Shaping an antibody against an HU family DNA-binding protein

The surface this antibody covers, on an HU family DNA-binding protein from Balneolaceae, is made of helices, the loop between them and a neighboring strand. Part of it is rich in acidic side chains, and part is hydrophobic.

Target sequence: MNTDDLVDRLTENWDLSREECREMLDTIVQNMCDNLAQGNDFTIPELGTFGTHTREKHKSYNPHYEKYLMLPPKRVVDFDAAKNLEDYLKYLGIEDES

Starting antibody Fv: VH: QVQLVQSGAEVKKPGSSVKVSCKASGGSLAFSRISWVRQAPGQGLEWMGWIILLLGKTNYAQKFQGRVIITADESSNTAYMELNSLKSEDTAVYYCAKFTVTPEYEGGRRRRRMGMIWGQGTMVTVSS VL: DIVLTQTPLSLPVSLGDQASISCRSSQSLVNSDGKTNFHWYLQKPGQSPKLLIYKVSNRASGVPDRFSGSGSGTDFTLKISRVEAEDLGVYFCSQTGDDRIWTFGAGTKLELK

Here is the predicted structure of the unmutated complex.
Amino acid sequence: MNTDDLVDRLTENWDLSREECREMLDTIVQNMCDNLAQGNDFTIPELGTFGTHTREKHKSYNPHYEKYLMLPPKRVVDFDAAKNLEDYLKYLGIEDES
Amino acid sequence: QVQLVQSGAEVKKPGSSVKVSCKASGGSLAFSRISWVRQAPGQGLEWMGWIILLLGKTNYAQKFQGRVIITADESSNTAYMELNSLKSEDTAVYYCAKFTVTPEYEGGRRRRRMGMIWGQGTMVTVSS
Amino acid sequence: DIVLTQTPLSLPVSLGDQASISCRSSQSLVNSDGKTNFHWYLQKPGQSPKLLIYKVSNRASGVPDRFSGSGSGTDFTLKISRVEAEDLGVYFCSQTGDDRIWTFGAGTKLELK
């Protein structure tokens, strides 16, 4: 499913035009990104929580310079699935595909 | 499978306010657009406004702008409609409603159909 | 502001008749993407409204095939090929589109002669 497919689904769930649904989707995505950038968690009910953690600075070999460089700390995105989603996936009939 | 259950009937005096609740069971309202529609006795349907819960975004009909406040409490899975400065012509049944998408299986293929769920309605009577 | 005008306001029928209800919009309801969020509802006495036809011509779940919707732009029609007792009530048209506003027609009462 790509963004266009998702927008089409939103037009059905929201009964709004495609253009309105795309604008609102863009707003959701922007708010997610802004909150994560500020170090805030972002929770989507029924789906899960996006958050961040800091990866400590560390040495890594750089093939271009042929030496180890100290890489700076960086913020890395995490995702914790909602319990409802985990339970839903656990009881899907995956075993039945064989 | 989602059901919308509204708060009970109310009798109000002119100039007061009413707040009607709309609670979902069988599914989350978080991704929903909840619309509020009223119907005066013997009259047609009149849209008041809607909220998209995930965004907290509202839109109100011009007639009710300034008098209606639509909110939601995600933790209780409930939407609210508050109408202020009540007049006798505000006597009506107030509905919450949402569109749905229902999967249907035809000839072994999955299809999607739009549907709609309405609350049972809340009678609000404004009289002195 | 979009205005939806339904005709007739009252439609007396006998069971088994064919029925036709019209809804006209003050503006075209075609969205910028070529789609039209125009719907039909039935409200039976003492009940909440119920979706019949969505996006002009698609039957909602559980709606019998004697109901059909058609139209485009500003003119829309609901047809019932053979009226049954369960079809009696008030029919509303509606639209939601680029204006983010949900508009209803005044209703057409389908009743026995």
């Amino acid at each position: 499913m790509n963004t266009d497919d998702l927008v089409d689904r939103l037009t059905e769930n929201w009964d709004l035009s495609r253009e309105e649904c795309r604008e609102m989707l863009d707003t959701i995505v922007q708010n997610m990104c802004d909150n994560l950038a500020q170090g805030n968690d972002f929770t989507i009910p029924e789906l899960g929580t996006f958050g961040t953690h800091t990866r400590e600075k560390h040495k890594s070999y750089n093939p271009h310079y042929e030496k180890y460089l100290m890489l700076p700390p960086k913020r890395v995105v995490d995702f914790d699935a909602a319990k409802n989603l985990e339970d839903y996936l656990k009881y899907l009939g995956i075993e039945d595909e064989s | 499978q989602v059901q919308l259950v509204q708060s009970g009937a109310e009798v109000k005096k002119p100039g007061s306010s009413v707040k009607v609740s709309c609670k979902a069971s069988g599914g989350s309202l978080a991704f929903s657009r909840i619309s509020w529609v009223r119907q005066a006795p013997g009259q047609g349907l009149e849209w008041m406004g809607w909220i998209i819960l995930l965004l907290g975004k509202t839109n109100y009909a011009q007639k009710f702008q300034g008098r209606v406040i639509i909110t939601a409490d995600e933790s209780s899975n409930t939407a609210y409609m508050e109408l202020n400065s009540l007049k006798s012509e505000d006597t009506a049944v107030y509905y919450c409603a949402k569109f749905t998408v229902t999967p249907e299986y035809e000839g072994g293929r999955r299809r999607r159909r739009m549907g709609m769920i309405w609350g049972q309605g809340t009678m609000v009577t404004v009289s002195s | 502001d979009i205005v939806l005008t339904q005709t007739p306001l009252s439609l007396p029928v006998s069971l088994g008749d064919q029925a036709s209800i019209s809804c006209r919009s003050s503006q075209s309801l075609v969205n910028s993407d070529g789609k039209t969020n125009f719907h039909w509802y039935l409200q039976k006495p003492g009940q909440s409204p119920k979706l019949l036809i969505y996006k002009v011509s698609n039957r909602a779940s559980g709606v019998p095939d004697r109901f059909s919707g058609s139209g485009s732009g500003t003119d829309f029609t609901l047809k019932i090929s053979r009226v049954e007792a369960e079809d009696l009530g008030v029919y509303f048209c509606s639209q939601t589109g680029d204006d983010r506003i949900w508009t209803f027609g005044a209703g057409t009462k389908l009743e026995l002669k």

All structures and outcomes here are computed predictions, so real binding may differ. Numbering is sequential along each chain. Antibody residues are marked heavy or light, and unmarked residues belong to the target. Each mutant is built on, and compared with, the best design so far.

Problem: Heavy F31 lies against I44 and makes a backbone hydrogen bond to W14, while light R100 touches M24 and forms salt bridges with E20 and E23. What does heavy F31P/light R100W do?

Solution: Predicted binding is reduced, and the mutant cannot be placed reliably on the target. Proline may distort the loop, and tryptophan cannot form salt bridges, so either could be responsible.

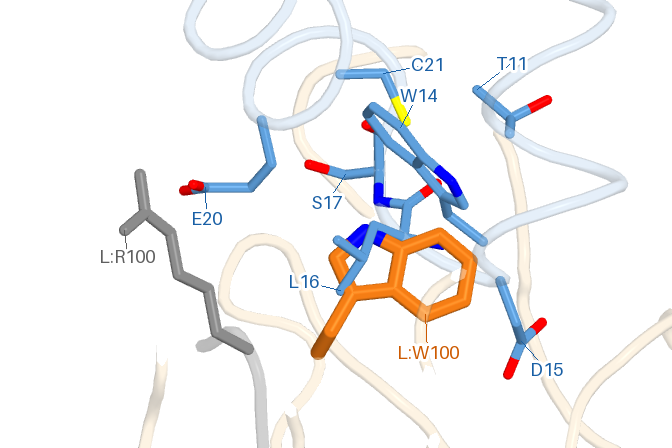
Light R100W is overlaid on the earlier pose near L16 and E20, with the old side chain gray, the new one orange and target residues blue. Each close-up shows one of several predicted models, with close polar atoms joined by dashes; only those that persist from model to model count as bonds in the text.

Problem: Heavy F99, in CDR-H3, rests against D15. How does heavy F99V fare?

Solution: Predicted binding is essentially unchanged, so phenylalanine stays. Valine touches N13 instead, which may offset contacts lost elsewhere with E12, D15 and M24.

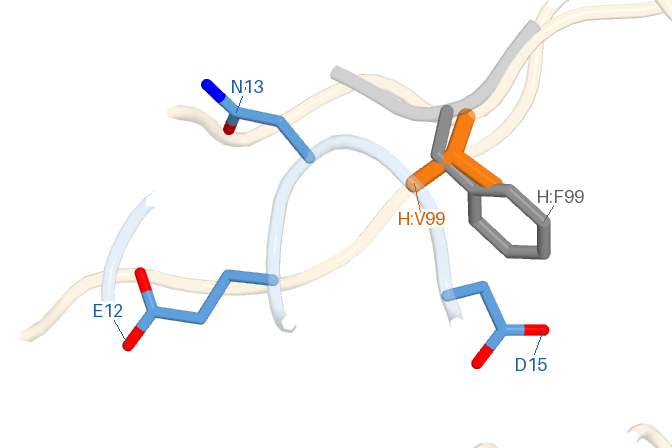
Heavy F99V is shown beside E12, N13 and D15.

Problem: Heavy I52 sits against W14 and M24, and heavy R112 pairs with E12 close to the like-charged R9. What follows from heavy I52V/R112I?

Solution: This mutant comes out behind in the prediction, with no dependable pose. A smaller hydrophobic contact and a missing salt bridge are both plausible costs.

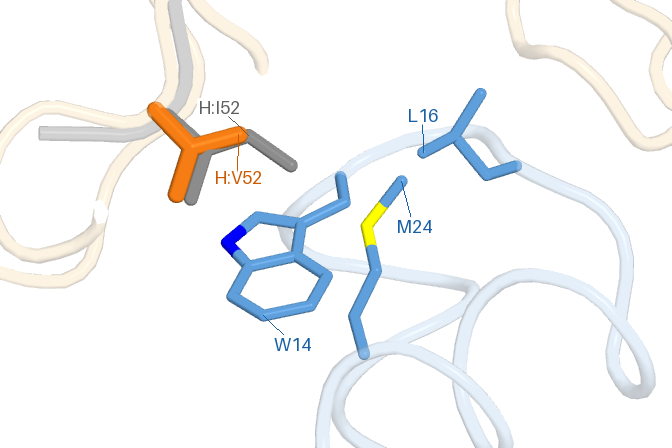
Heavy I52V is laid onto the earlier pose by W14, L16 and M24.

Problem: In CDR-H2, heavy L54 touches I28, and heavy L55 touches M24, T27 and I28. Light T96 hydrogen-bonds to D15. What about heavy L54M/L55A with light T96I?

Solution: Predicted affinity is higher, and all three mutations carry forward. Methionine spans I28, F42 and I44, alanine keeps T27 and I28, and isoleucine trades the hydrogen bond for packing against D15 and L16. Broader hydrophobic coverage probably explains the gain, though no mutation can take sole credit.

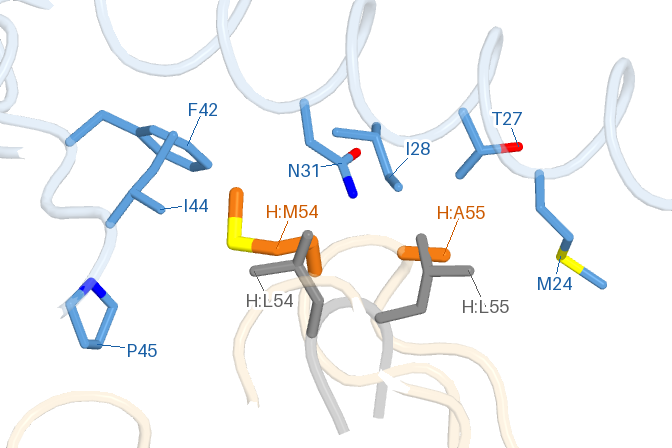
Heavy L54M/L55A appears with T27, I28, F42 and I44.

Problem: Heavy F31 now touches I28 as well as I44, with its backbone bonded to W14. How does heavy F31M compare?

Solution: It is expected to help and is kept. Methionine retains the backbone bond and I28 but leaves I44, while heavy A30 gains contact with P45. A flexible side chain may let CDR-H1 settle more comfortably.

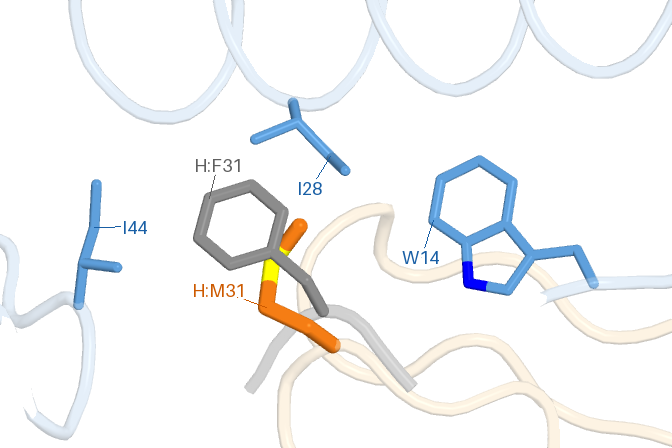
Heavy F31M is drawn with W14, I28 and I44.

Problem: Heavy R33 hydrogen-bonds to the W14 backbone and lies along W14 and L16, while heavy F99 meets D15. What happens with heavy R33G/F99L?

Solution: Predicted affinity is much lower, and the placement is uncertain. Since heavy position 99 tolerates valine, suspicion falls on glycine, which removes both the arginine's bond and its packing.

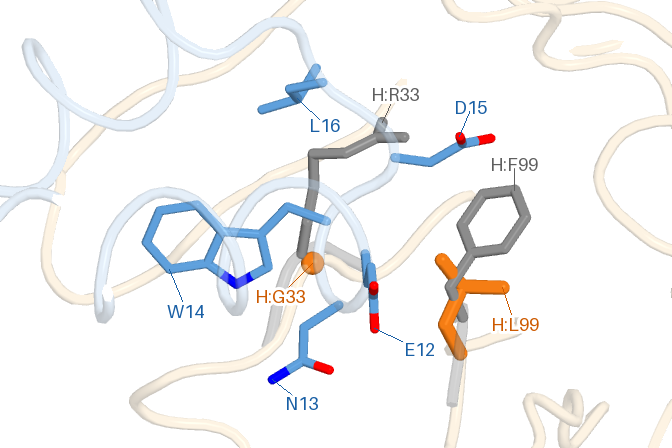
Heavy R33G/F99L is shown near W14, D15 and L16.

Problem: Heavy A30 sits against P45. What is the effect of heavy A30K?

Solution: It is expected to hurt badly, and no reliable pose emerges. A long, charged lysine probably fits poorly where a methyl group meets the proline ring.

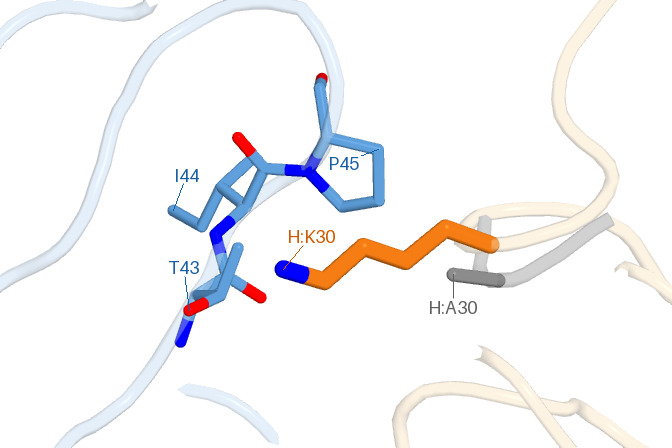
Heavy A30K is overlaid on the earlier pose beside T43, I44 and P45.

Problem: Light D33 touches R18 and hydrogen-bonds to its backbone, while light K55 only grazes T11, E12 and D15. How does light D33Q/K55H do?

Solution: Predicted binding is reduced. Histidine gains a hydrogen bond to D15, but glutamine touches R18 without bonding, and heavy M114 leaves E12. Losing the negative charge beside R18 may outweigh the new bond.

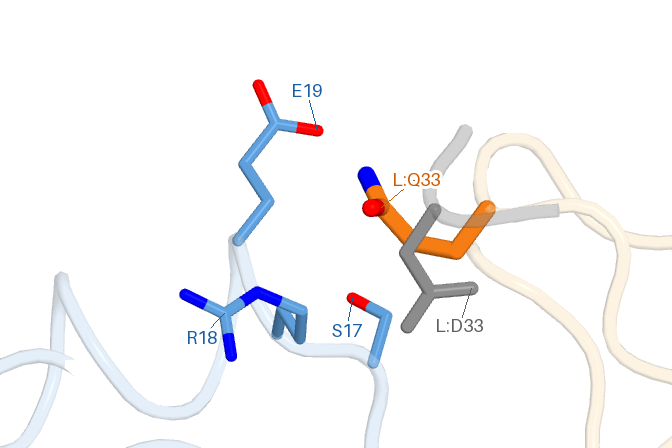
Light D33Q appears beside S17, R18 and E19.

Problem: Heavy V101 contacts E12 and N13, and light S32 hydrogen-bonds to E19. What comes of heavy V101Y/light S32N?

Solution: The pair falls far behind in the prediction, leaving no trustworthy contacts to read. Tyrosine may be too bulky against the helix, or asparagine may disrupt the E19 bond.

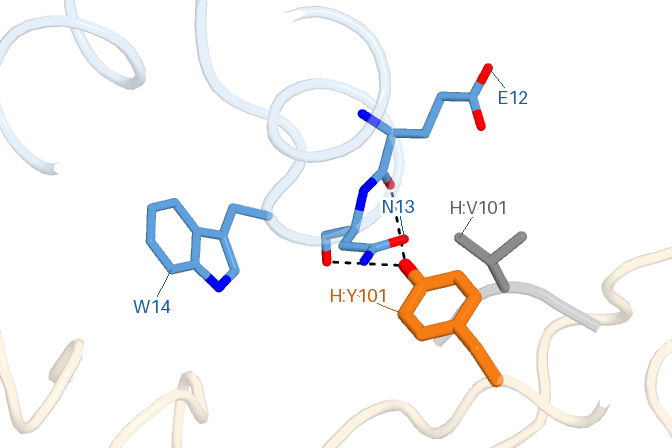
Heavy V101Y is drawn with E12, N13 and W14.

Problem: Heavy F99 leans on D15, and light D98 hydrogen-bonds to S17 near the acidic E19 and E20. What does heavy F99V/light D98G bring?

Solution: Predicted binding is improved, and both mutations stay. Valine moves to N13 and glycine only brushes S17 and E20, while heavy M31 loses I28 and heavy M114 loses E12. Valine alone makes little difference in the starting design, so relief of charge repulsion is the likely reason, although the background has since changed.

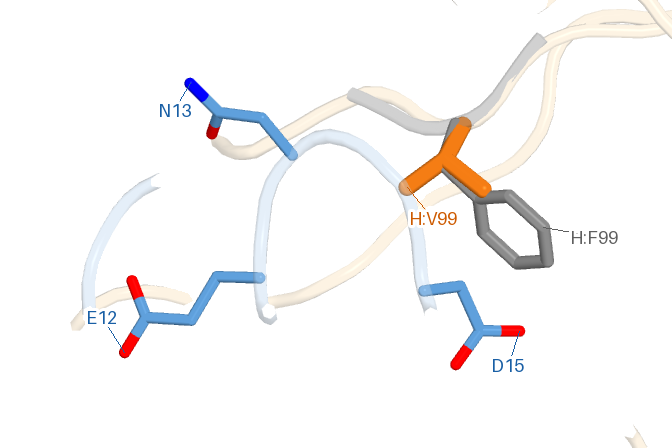
Heavy F99V is shown with E12, N13 and D15.

Problem: Heavy I52 contacts W14 and M24, light I96 contacts D15 and L16, and light R100 pairs with E20 and E23. How does heavy I52S with light I96F/R100W fare?

Solution: Predicted binding is sharply reduced, with no credible pose. Serine gives up hydrophobic surface, phenylalanine may crowd the target loop, and tryptophan removes a complementary charge, but their effects cannot be separated.

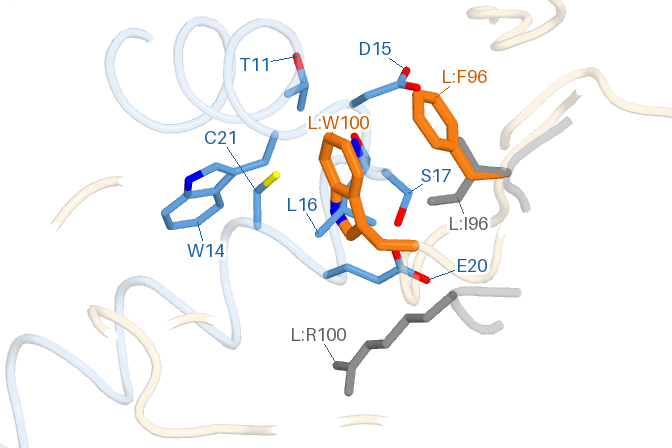
Light I96F/R100W is laid onto the earlier pose near D15, L16 and E20.

Problem: Light N31 skims S17, and light D99 scarcely reaches E20. What happens with light N31L/D99E?

Solution: The mutant comes out ahead in the prediction and becomes the best design so far. Leucine settles against S17, while glutamate makes no lasting contact. Elsewhere, heavy V99 gains D15, heavy R112 hydrogen-bonds to N13, and light R100 loses a backbone bond to E20. Closer packing around the target loop may account for the gain.

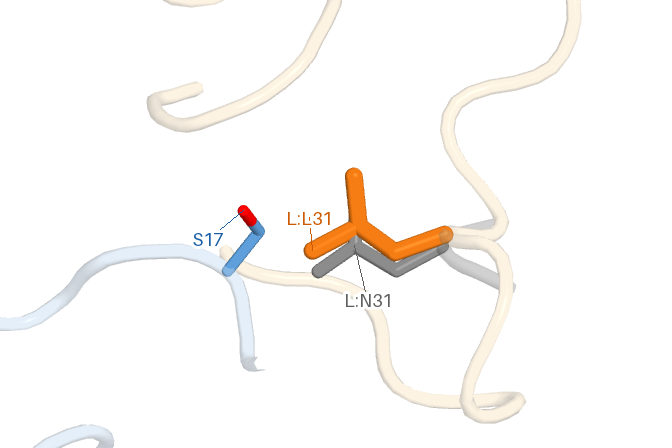
Light N31L appears next to S17.

Problem: Heavy S28 touches P45, heavy R112 bonds with E12 and N13 beside R9, and light D33 meets R18. What about heavy S28Q/R112F with light D33G?

Solution: Predicted affinity is far lower. Glutamine keeps P45, phenylalanine keeps only R9, and glycine lets go of R18. Other heavy residues gain contact with M24 but lose some with D15, N31 and F42. The missing charge pairings probably cost more than is saved by easing repulsion from R9.

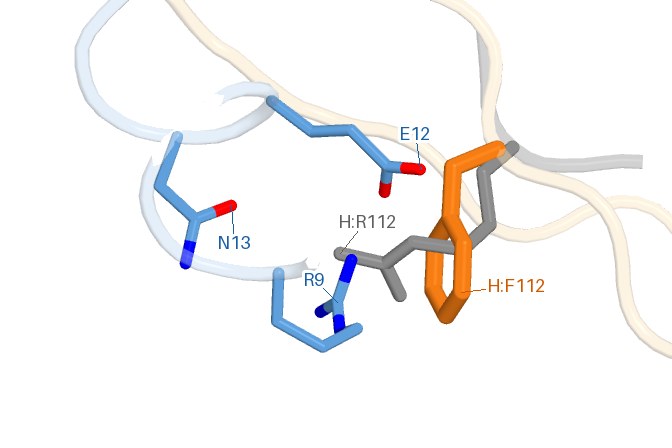
Heavy R112F is drawn with R9, E12 and N13.

Problem: Heavy M31 bonds to W14, heavy M54 covers I28, F42 and I44, and heavy V99 touches N13 and D15. What does restoring the starting residues, heavy M31F/M54L/V99F, do?

Solution: The reversal is expected to hurt. Most of these contacts survive and new backbone hydrogen bonds appear, but heavy F99 and heavy R112 lose their N13 interactions, and light I96 leaves D15 and L16. The contacts offer no clear explanation, though the fit around that loop may loosen.

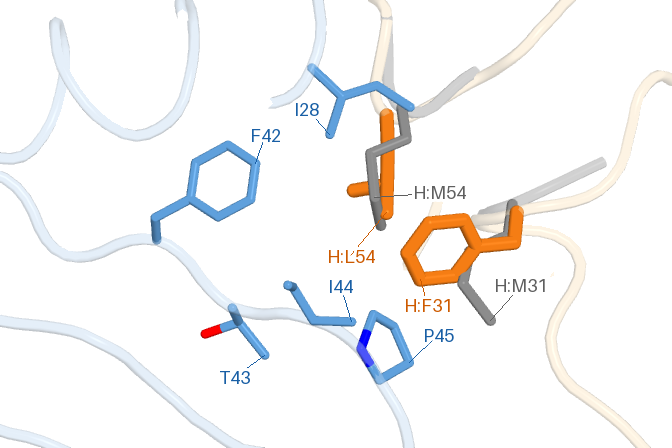
Heavy M31F/M54L is shown near I28, F42 and I44.

Problem: Heavy S32 just reaches W14, while heavy A55 sits against T27 and I28 and makes a backbone hydrogen bond to target N31. How does heavy S32H/A55D compare?

Solution: It lands far behind in the prediction and cannot be positioned with confidence. Burying a charge against I28 is probably costly, and histidine may crowd W14.

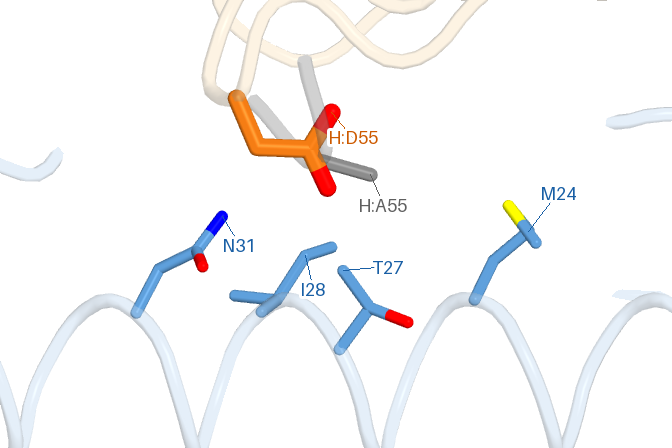
Heavy A55D is overlaid on the earlier pose by target M24, T27, I28 and N31.

Problem: Light D33 rests against R18. What is the effect of light D33S?

Solution: Predicted affinity is lower. Serine still touches R18, but heavy W50 loses L16, heavy V99 loses D15, and heavy R112 loses its N13 bond. A negative charge here may steady the interface, which also fits the mutants carrying glutamine or glycine.

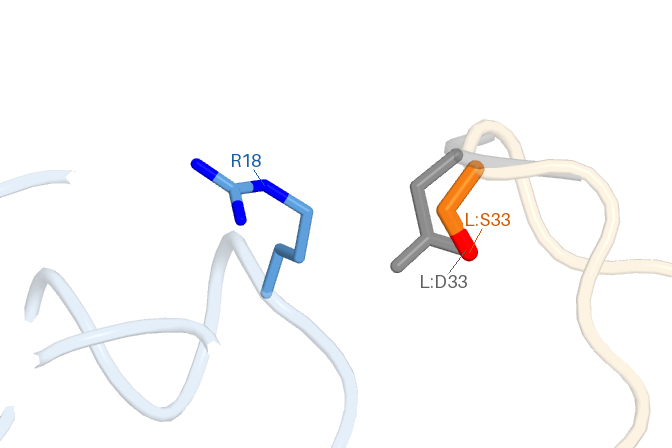
Light D33S appears beside R18.

The best design overall carries heavy F31M/L54M/L55A/F99V and light N31L/T96I/D98G/D99E. It comes out far ahead of the start in the prediction, with moderate confidence in the modelled interface.

Final sequence: VH: QVQLVQSGAEVKKPGSSVKVSCKASGGSLAMSRISWVRQAPGQGLEWMGWIILMAGKTNYAQKFQGRVIITADESSNTAYMELNSLKSEDTAVYYCAKVTVTPEYEGGRRRRRMGMIWGQGTMVTVSS VL: DIVLTQTPLSLPVSLGDQASISCRSSQSLVLSDGKTNFHWYLQKPGQSPKLLIYKVSNRASGVPDRFSGSGSGTDFTLKISRVEAEDLGVYFCSQIGGERIWTFGAGTKLELK

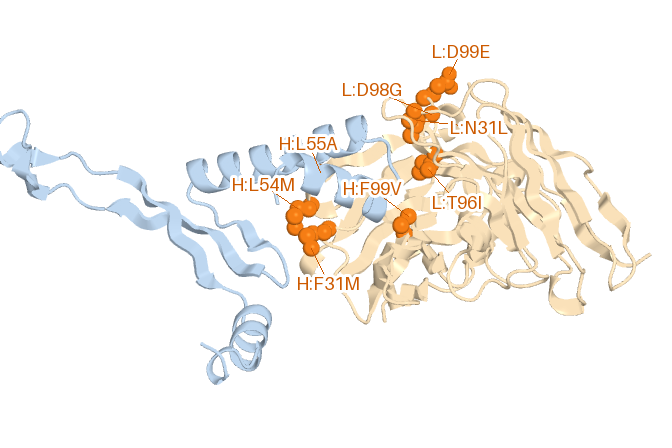
The final complex shows the target in pale blue and the antibody in pale orange, with changed side chains as orange spheres.

On the hydrophobic side of this target, the predictions favor flexible methionines at heavy 31 and 54, the latter reaching I28, F42 and I44. They also favor designs with heavy I52 against W14 and M24, and small alanines at heavy 30 and 55. Around the central loop, the preferred design keeps hydrogen bonds from heavy R33 to W14 and from light H39 to D15, surrounded by aliphatic side chains at heavy 99 and 101 and light 31 and 96.

On the charged side, the predictions favor complementary partners: heavy R112 for E12, light R100 for E20 and E23, and light D33 for R18, with a neutral residue at light 98. They argue against removing those partners, placing charges at heavy 30 or 55, or putting aromatic rings at heavy 101 or light 96. Most of these preferences are inferred from combined mutations, and the most direct support is for heavy A30, heavy M31 and light D33.